# Tuning a nanobody against UPF0223 protein AF331_07280

A tyrosine on a short strand near the N terminus marks this binding site on UPF0223 protein AF331_07280, from Bacillaceae. Beside the strand lies a helix whose surface mixes hydrophobic and acidic side chains. Every structure and outcome described here is computed, not measured in an assay.

Target sequence: MEYQYPFDIDWTTEEVIDVIAFFESIEQAYEKSIDRDVLMKKYKRFKEIVPGKADEKRICDEFQQSSGYSSYHVIKKMKDQPESGRISL

Starting nanobody: EVQLVESGGGLVQPGGSLTLSCAASGSISSKYFIAWYRQAPGKKRELVAGISRFGFTFYMDSVKGRFTISRDNAKNSVYLQMNSLRAEDTAVYYCAAILFTTDGEEYYWGQGTLVTVSS

Predicted starting complex, target first:
């Protein structure tokens, strides 16, 4: 089954790739695991591209609807784990 | 280091179809996001479509609905099916393997394959 990443027409190519990198890190958290520090860096870059809470929610909800993966739960787990290590759902 | 070889480019009439192939020298299924880029004369290289190691796809609006990216892990290959081709699709098409690192990305490029859409 083919799942699609969210897209915004206003994003540059660089921004598109960086948003994909963030969602791939969410996929890794569900499929296996992701290093907490890597996830945090990808999330911070994602927030630079999508700084508004409403836009963030819309885009992450779109990804969850297509993939079944909750970016919210992954990020919450990362924030609730203060030490370095792996994040897995 | 992965090496990529594109094939399948050629001359096609408007409205026609082509399938591009990207064959990799190493396993692409476990590490790389695979993307097709294109570069028309006098323009910057632009992203066209991509597929993650988990099968998630991405399409730029200009090709959505006309192009389909797919992956065959057994053949270590990625394909771009291009339908309803237009003159503005004329470009050299490049396959890229993208490794997402902690601080950015590493890109590995093929040599490119020319697609010409002309009457």
């Amino acid at each position: 089954m083919e799942y699609q990443y969210p897209f915004d027409i206003d994003w540059t190519t660089e921004e598109v790739i960086d948003v994909i990198a963030f969602f791939e890190s969410i996929e890794q958290a569900y499929e296996k695991s992701i290093d907490r520090d890597v996830l945090m860096k990808k999330y911070k870059r994602f927030k630079e591209i999508v700084p508004g809470k409403a836009d963030e929610k819309r885009i992450c909800d779109e990804f969850q609807q297509s993939s079944g993966y909750s970016s919210y739960h992954v990020i919450k787990k990362m924030k609730d784990q203060p030490e370095s290590g792996r994040i897995s759902l | 280091e992965v090496q990529l070889v594109e094939s399948g480019g050629g001359l096609v009439q408007p409205g026609g179809s082509l399938t591009l192939s990207c064959a990799a020298s190493g396993s692409i299924s476990s590490k790389y996001f695979i993307a097709w880029y294109r570069q028309a004369p006098g323009k910057k290289r632009e992203l066209v479509a991509g597929i993650s190691r988990f099968g998630f796809t991405f399409y730029m609006d200009s090709v959505k609905g006309r192009f389909t990216i797919s992956r065959d892990n057994a053949k270590n290959s990625v394909y771009l099916q291009m339908n309803s081709l237009r003159a503005e699709d004329t470009a050299v098409y490049y396959c890229a393997a993208i490794l997402f690192t902690t601080d950015g990305e590493e890109y590995y490029w093929g040599q490119g394959t020319l697609v010409t859409v002309s009457s």

Numbering runs sequentially along each chain, without an antibody scheme. At the start, the binder's CDR2 pairs its backbone with target Y3 and Y5, CDR1 rests on target Y5 and I20, and CDR3 follows the helix and reaches target K41 and K42. Each trial alters the current lead, the best design so far. Changes come in groups, so explanations for individual residues are inferences.

## Trial 1: F33→M, F100→A and G104→Y

These changes are flagged for a predicted loss of affinity, and the starting design remains the current lead. In CDR3, F100 covers target I20, A21 and E24, whereas alanine keeps only A21 of these and adds a backbone hydrogen bond to target K42. In CDR1, M33 trades target Y5 for E24, while CDR3's Y104 hardly reaches the target. Removing a broad ring from the helix is a plausible cost.

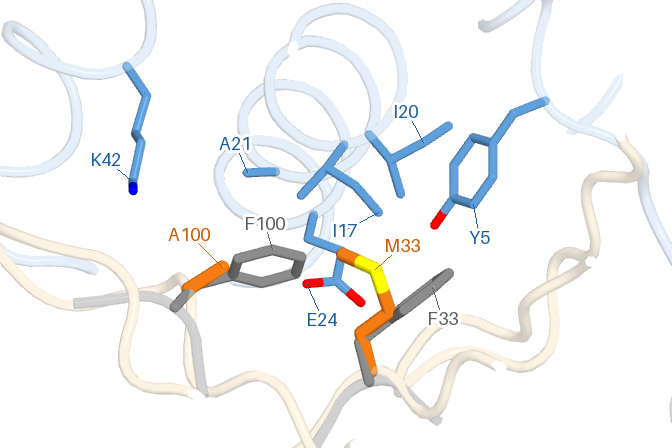
F100→A and F33→M near target Y5, I20, A21 and E24, with old side chains in gray, new ones in orange and target residues in blue. Throughout, dashed lines are the polar contacts of just the one model drawn; some don't hold up in repeat predictions, and the text doesn't count them.

## Trial 2: S52→K and T102→F

If these changes are made, the binder is predicted to bind worse, so neither is kept. In CDR2, K52 gives up serine's hydrogen bond to target Y5 and forms salt bridges with target E24 and E27. Binder R53 meanwhile switches from target E24 to E31, suggesting that the adjacent positive charges compete. In CDR3, F102 adds target D37 to threonine's contacts with target V38 and K41, without rescuing the pair.

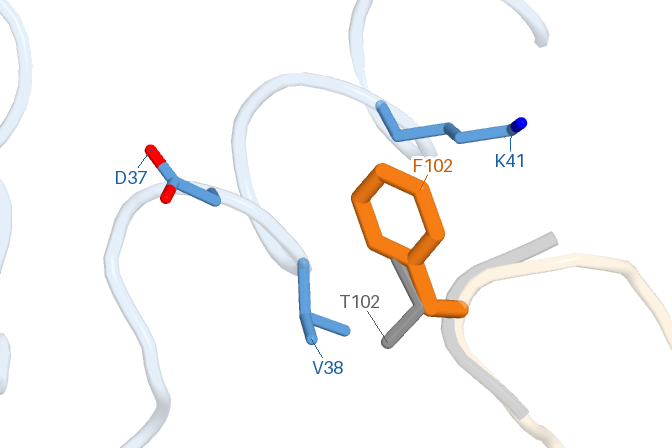
T102→F beside target D37, V38 and K41.

## Trial 3: F54→Y, F56→L and T102→A

The prediction marks this set as affinity-enhancing, and all three changes enter the current lead. In CDR2, Y54 lies against target E27, Q28 and E31 just as phenylalanine does, and its hydroxyl may suit that polar patch. L56 keeps target Y3, Y5, E27 and F63 but lets go of target S67 and Y69. In CDR3, A102 only grazes the surface that threonine rests on. The contacts alone do not explain the gain.

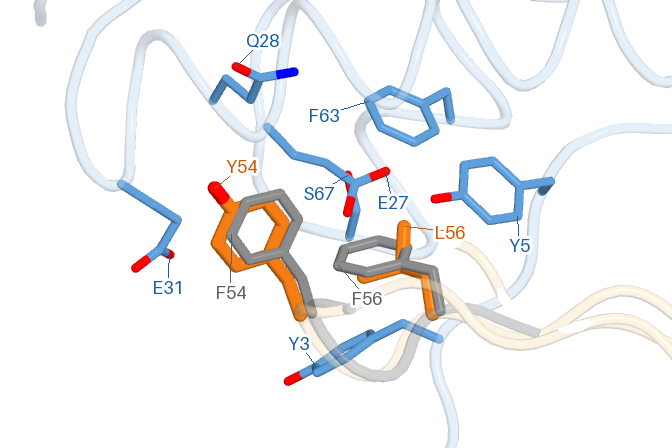
F56→L and F54→Y among target Y3, Y5, E27, Q28, E31 and F63.

## Trial 4: F33→L, S52→T and T57→I

The flag here is a predicted affinity gain, and the set is carried forward. In CDR2, I57 loses threonine's side-chain hydrogen bonds but preserves the backbone pairing with target Y3 and Y5, and it packs against target E2 and Q4. Isoleucine favors strand geometry and offers more nonpolar surface, which may steady this pairing. Binder I51 also gains contact with target E2.

Binder T52 and L33 both leave target Y5. The first keeps a hydrogen bond to target E27, and the second stays on target I20.

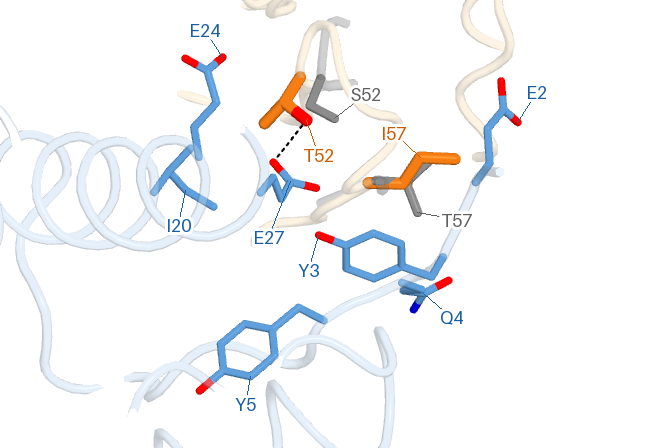
T57→I and S52→T with target E2, Y3, Q4, Y5 and E27.

## Trial 5: R53→Q, Y59→Q and F100→M

With these changes, the binder is expected to bind worse, and the current lead stands. In CDR2, Q53 still touches target E24 but loses arginine's salt bridge to it and the hydrogen bond to target Q28. Binder Q59 scarcely reaches target Q4, where tyrosine packs. In CDR3, M100 holds only target A21, while phenylalanine also covers target I17, I20 and E24. Each change removes an interaction, so any could contribute.

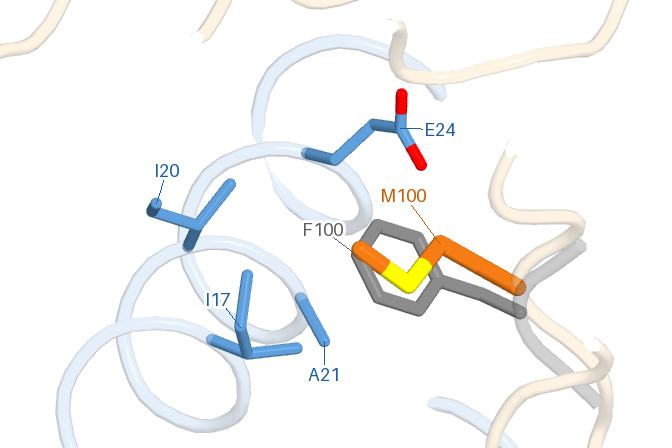
F100→M beside target I17, I20, A21 and E24.

## Trial 6: R53→Y and G55→R

This CDR2 pair is computed to be roughly affinity-neutral and is not adopted. Binder Y53 forfeits arginine's bonds to target E24 and Q28. Binder R55 loses glycine's backbone pairing with target Y3, but forms a salt bridge with target E31 and hydrogen bonds with target E27, S67 and Y69. The new arginine may repay what removing the old one costs.

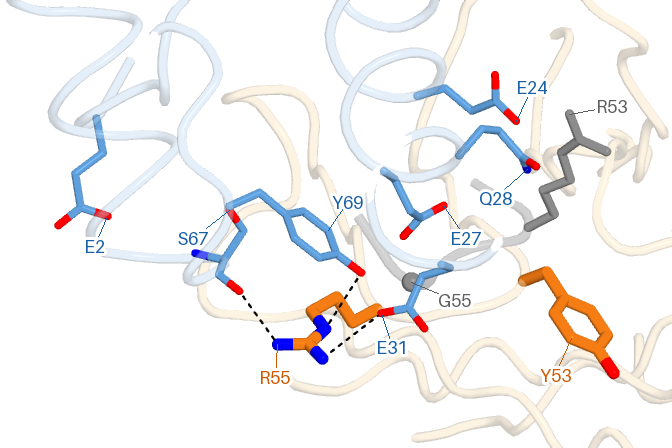
G55→R and R53→Y near target E24, E27, Q28, E31, S67 and Y69.

## Trial 7: L56→F, Y59→H and D103→W

This set is flagged for a large predicted loss of affinity and is discarded. In CDR3, tryptophan removes the salt bridge from D103 to target K41 and offers little in exchange. In CDR2, H59 slips away from target Q4, while F56 reaches target E27 and S67 at the expense of target I20 and F63. Losing both a charge pair and hydrophobic packing could account for the drop.

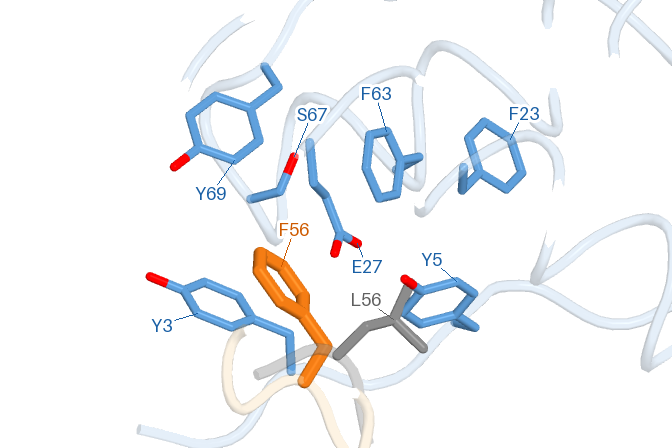
L56→F among target Y3, Y5, E27, F63 and S67.

## Trial 8: A102→I and E106→P

If these CDR3 changes are made, predicted binding becomes far worse, so the current lead stays. Binder I102 gains packing on target V38 and a backbone hydrogen bond to target K41, while position 106 has no stable contact before or after. Farther away, binder L33, I51 and T52 lose their contacts with target I20, E2 and E27, respectively. Proline's rigid backbone or isoleucine's bulk may shift how the whole binder sits.

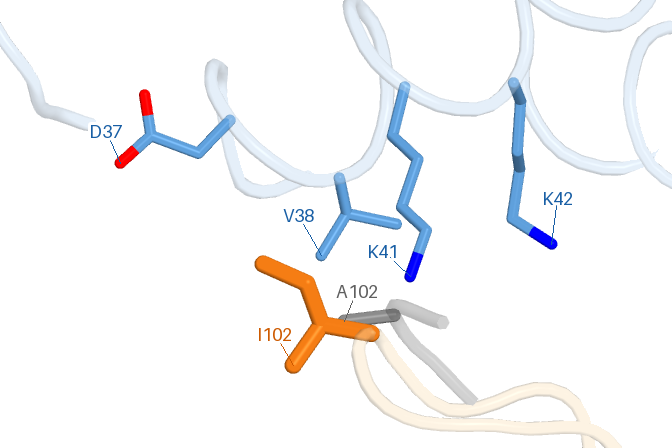
A102→I beside target D37, V38, K41 and K42.

## Trial 9: I57→T and G104→T

The prediction labels this pair strongly affinity-reducing, and both changes are dropped. Binder T57 has one hydrogen bond to the backbone of target Y3, in place of isoleucine's strand pairing and its packing on target E2 and Q4. In CDR3, T104 loses glycine's backbone bond to target K42. Since T57 pairs with the strand in the starting design, threonine alone may not be what disrupts the pairing here.

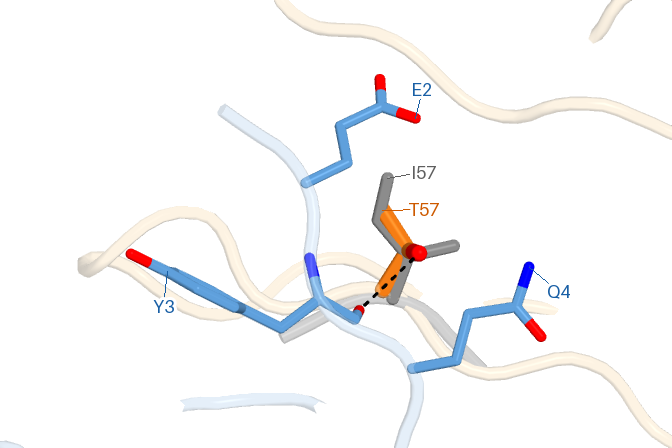
I57→T against target E2, Y3 and Q4.

## Trial 10: Y54→H, I57→H and E105→Y

The flag on these changes is a large computed loss of affinity, and none is retained. In CDR2, H54 hydrogen-bonds to target E27 and E31 but covers less of the helix than tyrosine. Binder H57 keeps the backbone pairing yet loses the packing on target E2 and Q4. In CDR3, Y105 rests on target I17 and replaces a charge repulsion with a hydrogen bond to target D18. That looks favorable locally, so the CDR2 losses probably dominate.

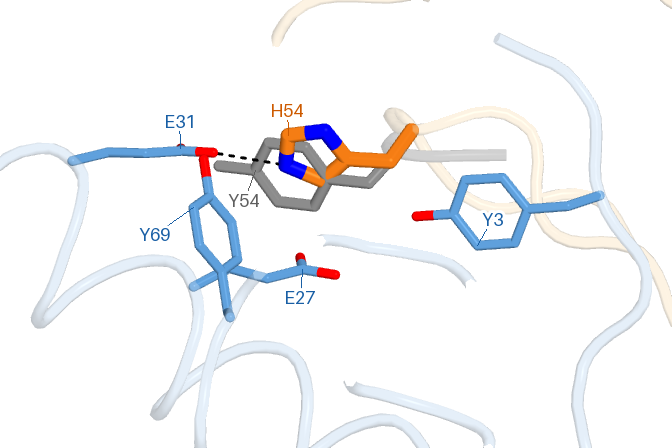
Y54→H near target Y3, E27, E31 and Y69, with the old binder laid onto the new pose.

## Trial 11: G55→Q, I57→L and F100→Y

With this set, the binder is expected to bind far worse, leaving the current lead in place. Binder Q55 and L57 both lose their backbone bonds to the target strand. Leucine branches farther from the backbone than isoleucine and may support the pairing less well. In CDR3, Y100 hydrogen-bonds to the backbone of target I17 but no longer covers target I20 or E24.

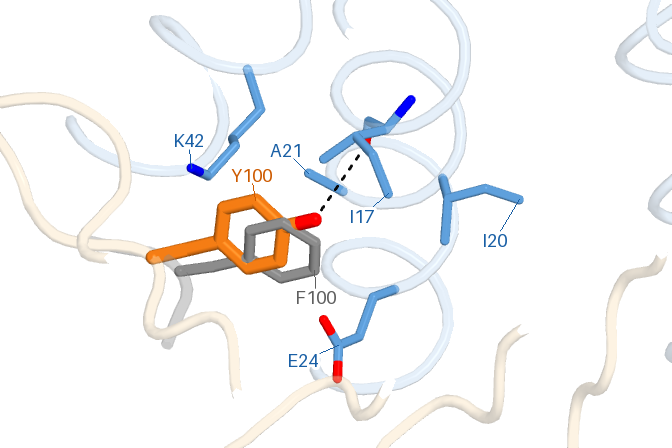
F100→Y beside target I17, I20, A21 and E24.

## Trial 12: G55→L and G104→P

These changes are modelled as strongly affinity-reducing and are set aside. In CDR2, L55 loses the backbone bond to target Y3 and merely brushes the target's N terminus. In CDR3, P104 loses the bond to target K42. Glycine allows backbone angles that other residues resist, so either loop may be forced out of shape.

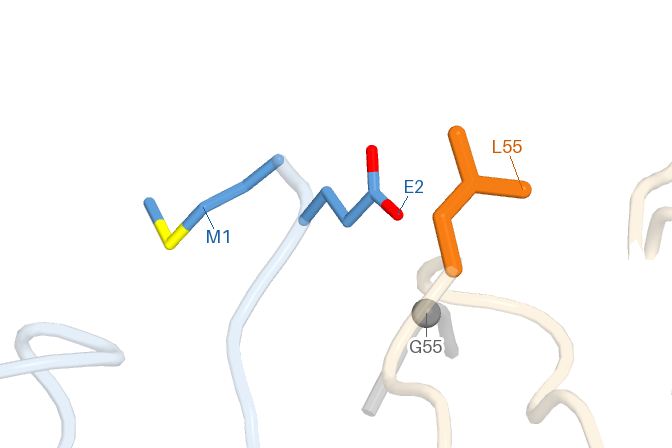
G55→L near target M1 and E2.

## Trial 13: T52→P, L56→F and F100→L

A large predicted affinity loss is flagged, and the current lead is unchanged. In CDR2, P52 has no hydroxyl to keep the hydrogen bond with target E27. Binder F56 holds only target Y5, giving up leucine's contacts with target Y3, I20 and F63. In CDR3, L100 keeps target A21 and E24 but misses target I17 and I20. Both loops thus cover less hydrophobic surface, a likely source of the loss.

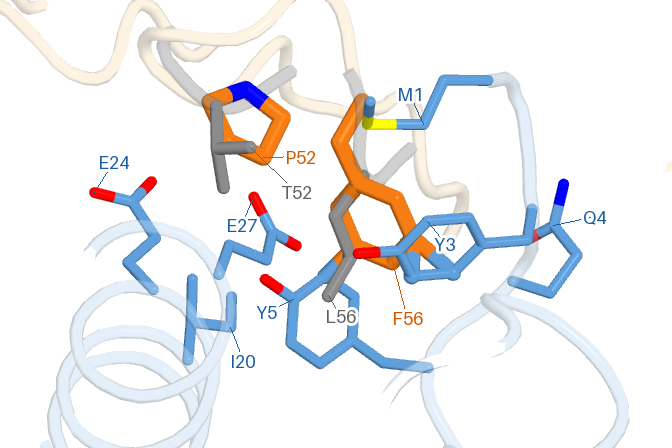
L56→F and T52→P with target Y3, Y5, I20, E24 and E27.

## Trial 14: Y32→N and E105→N

If these changes are made, the binder is predicted to bind better, and both join the current lead. In CDR1, Y32 has no lasting contact, whereas asparagine packs against target E24 and hydrogen-bonds to it. In CDR3, E105 holds a negative charge near target D18, and asparagine turns that repulsion into a hydrogen bond. A short, neutral donor suits an acidic partner, though either change could supply most of the gain.

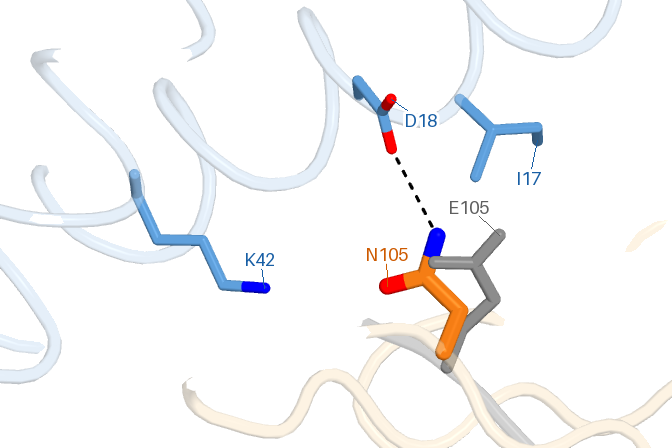
E105→N beside target I17, D18 and K42.

## Trial 15: L33→I and Y59→T

The computed label for this pair is affinity-reducing, so it is not kept. In CDR1, I33 touches target I20 as leucine does, and in CDR2, T59 swaps packing on target Q4 for a hydrogen bond. The cost may be indirect: binder F100 leaves target I20, and binder T101 and N105 lose their hydrogen bonds to target K42 and D18.

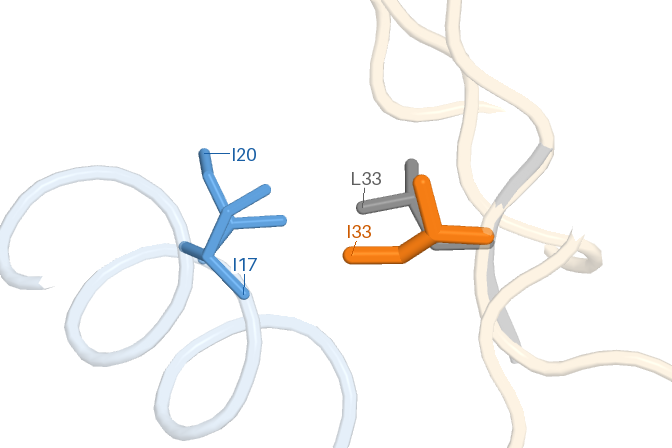
L33→I near target I17 and I20.

## Trial 16: L56→N, F100→R and G104→S

This set draws a flag for a large predicted loss of affinity and is rejected. In CDR2, N56 hydrogen-bonds to target Y3 and E27 but abandons target I20 and F63. In CDR3, R100 forms a salt bridge with target E24 and leaves target I20, while S104, like glycine, only skims target K42. Binder N32 and L33 also lose target E24 and I20. The new polar bonds apparently cannot make up for uncovering hydrophobic surface.

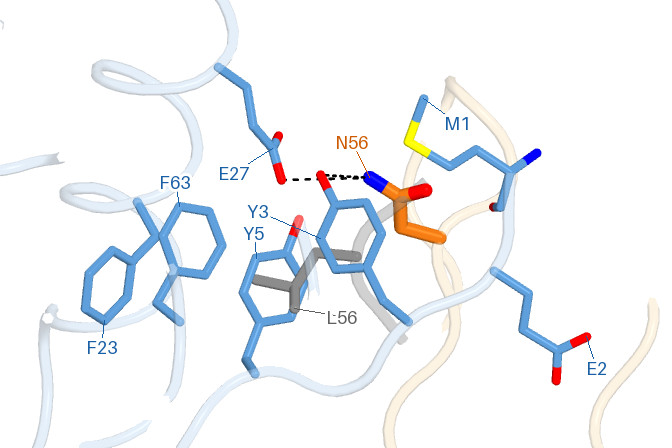
L56→N among target Y3, Y5, F23, E27 and F63.

## The best design

The best design comes from trial 14 and is predicted to bind far better than the start. It carries Y32→N, F33→L, S52→T, F54→Y, F56→L, T57→I, T102→A and E105→N.

Final nanobody: EVQLVESGGGLVQPGGSLTLSCAASGSISSKNLIAWYRQAPGKKRELVAGITRYGLIFYMDSVKGRFTISRDNAKNSVYLQMNSLRAEDTAVYYCAAILFTADGNEYYWGQGTLVTVSS

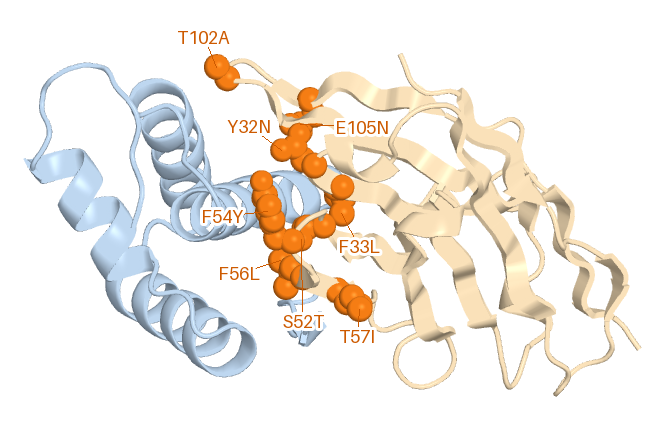
The whole final complex, with the target in pale blue, the binder in pale orange and side chains that differ from the start as orange spheres.

## What this target wants from a binder

The predictions favor a CDR2 that pairs with the target strand at Y3 and Y5, using glycine at binder position 55 and isoleucine at 57. They also favor hydrophobic cover over target I20 from binder L33, L56, F58 and F100, with L56 reaching target F63 as well.

Around this core, the favored side chains complement the target's charges. Binder R53 pairs with target E24, and binder D103 with target K41. Small neutral donors at binder positions 32, 52 and 105 meet target E24, E27 and D18, while binder Y54 lies across the polar part of the helix.

Because no change is tested alone, the cautions apply to combinations. Every set that replaces binder I57, Y59, F100 or G104 fares worse, as does every set that replaces L56, puts a bulky residue at 102 or introduces proline. Binder G55 is replaced without a net loss only in a set where arginine finds new partners. Above all, the predictions favor keeping the strand pairing and hydrophobic cover over trading them for extra polar bonds.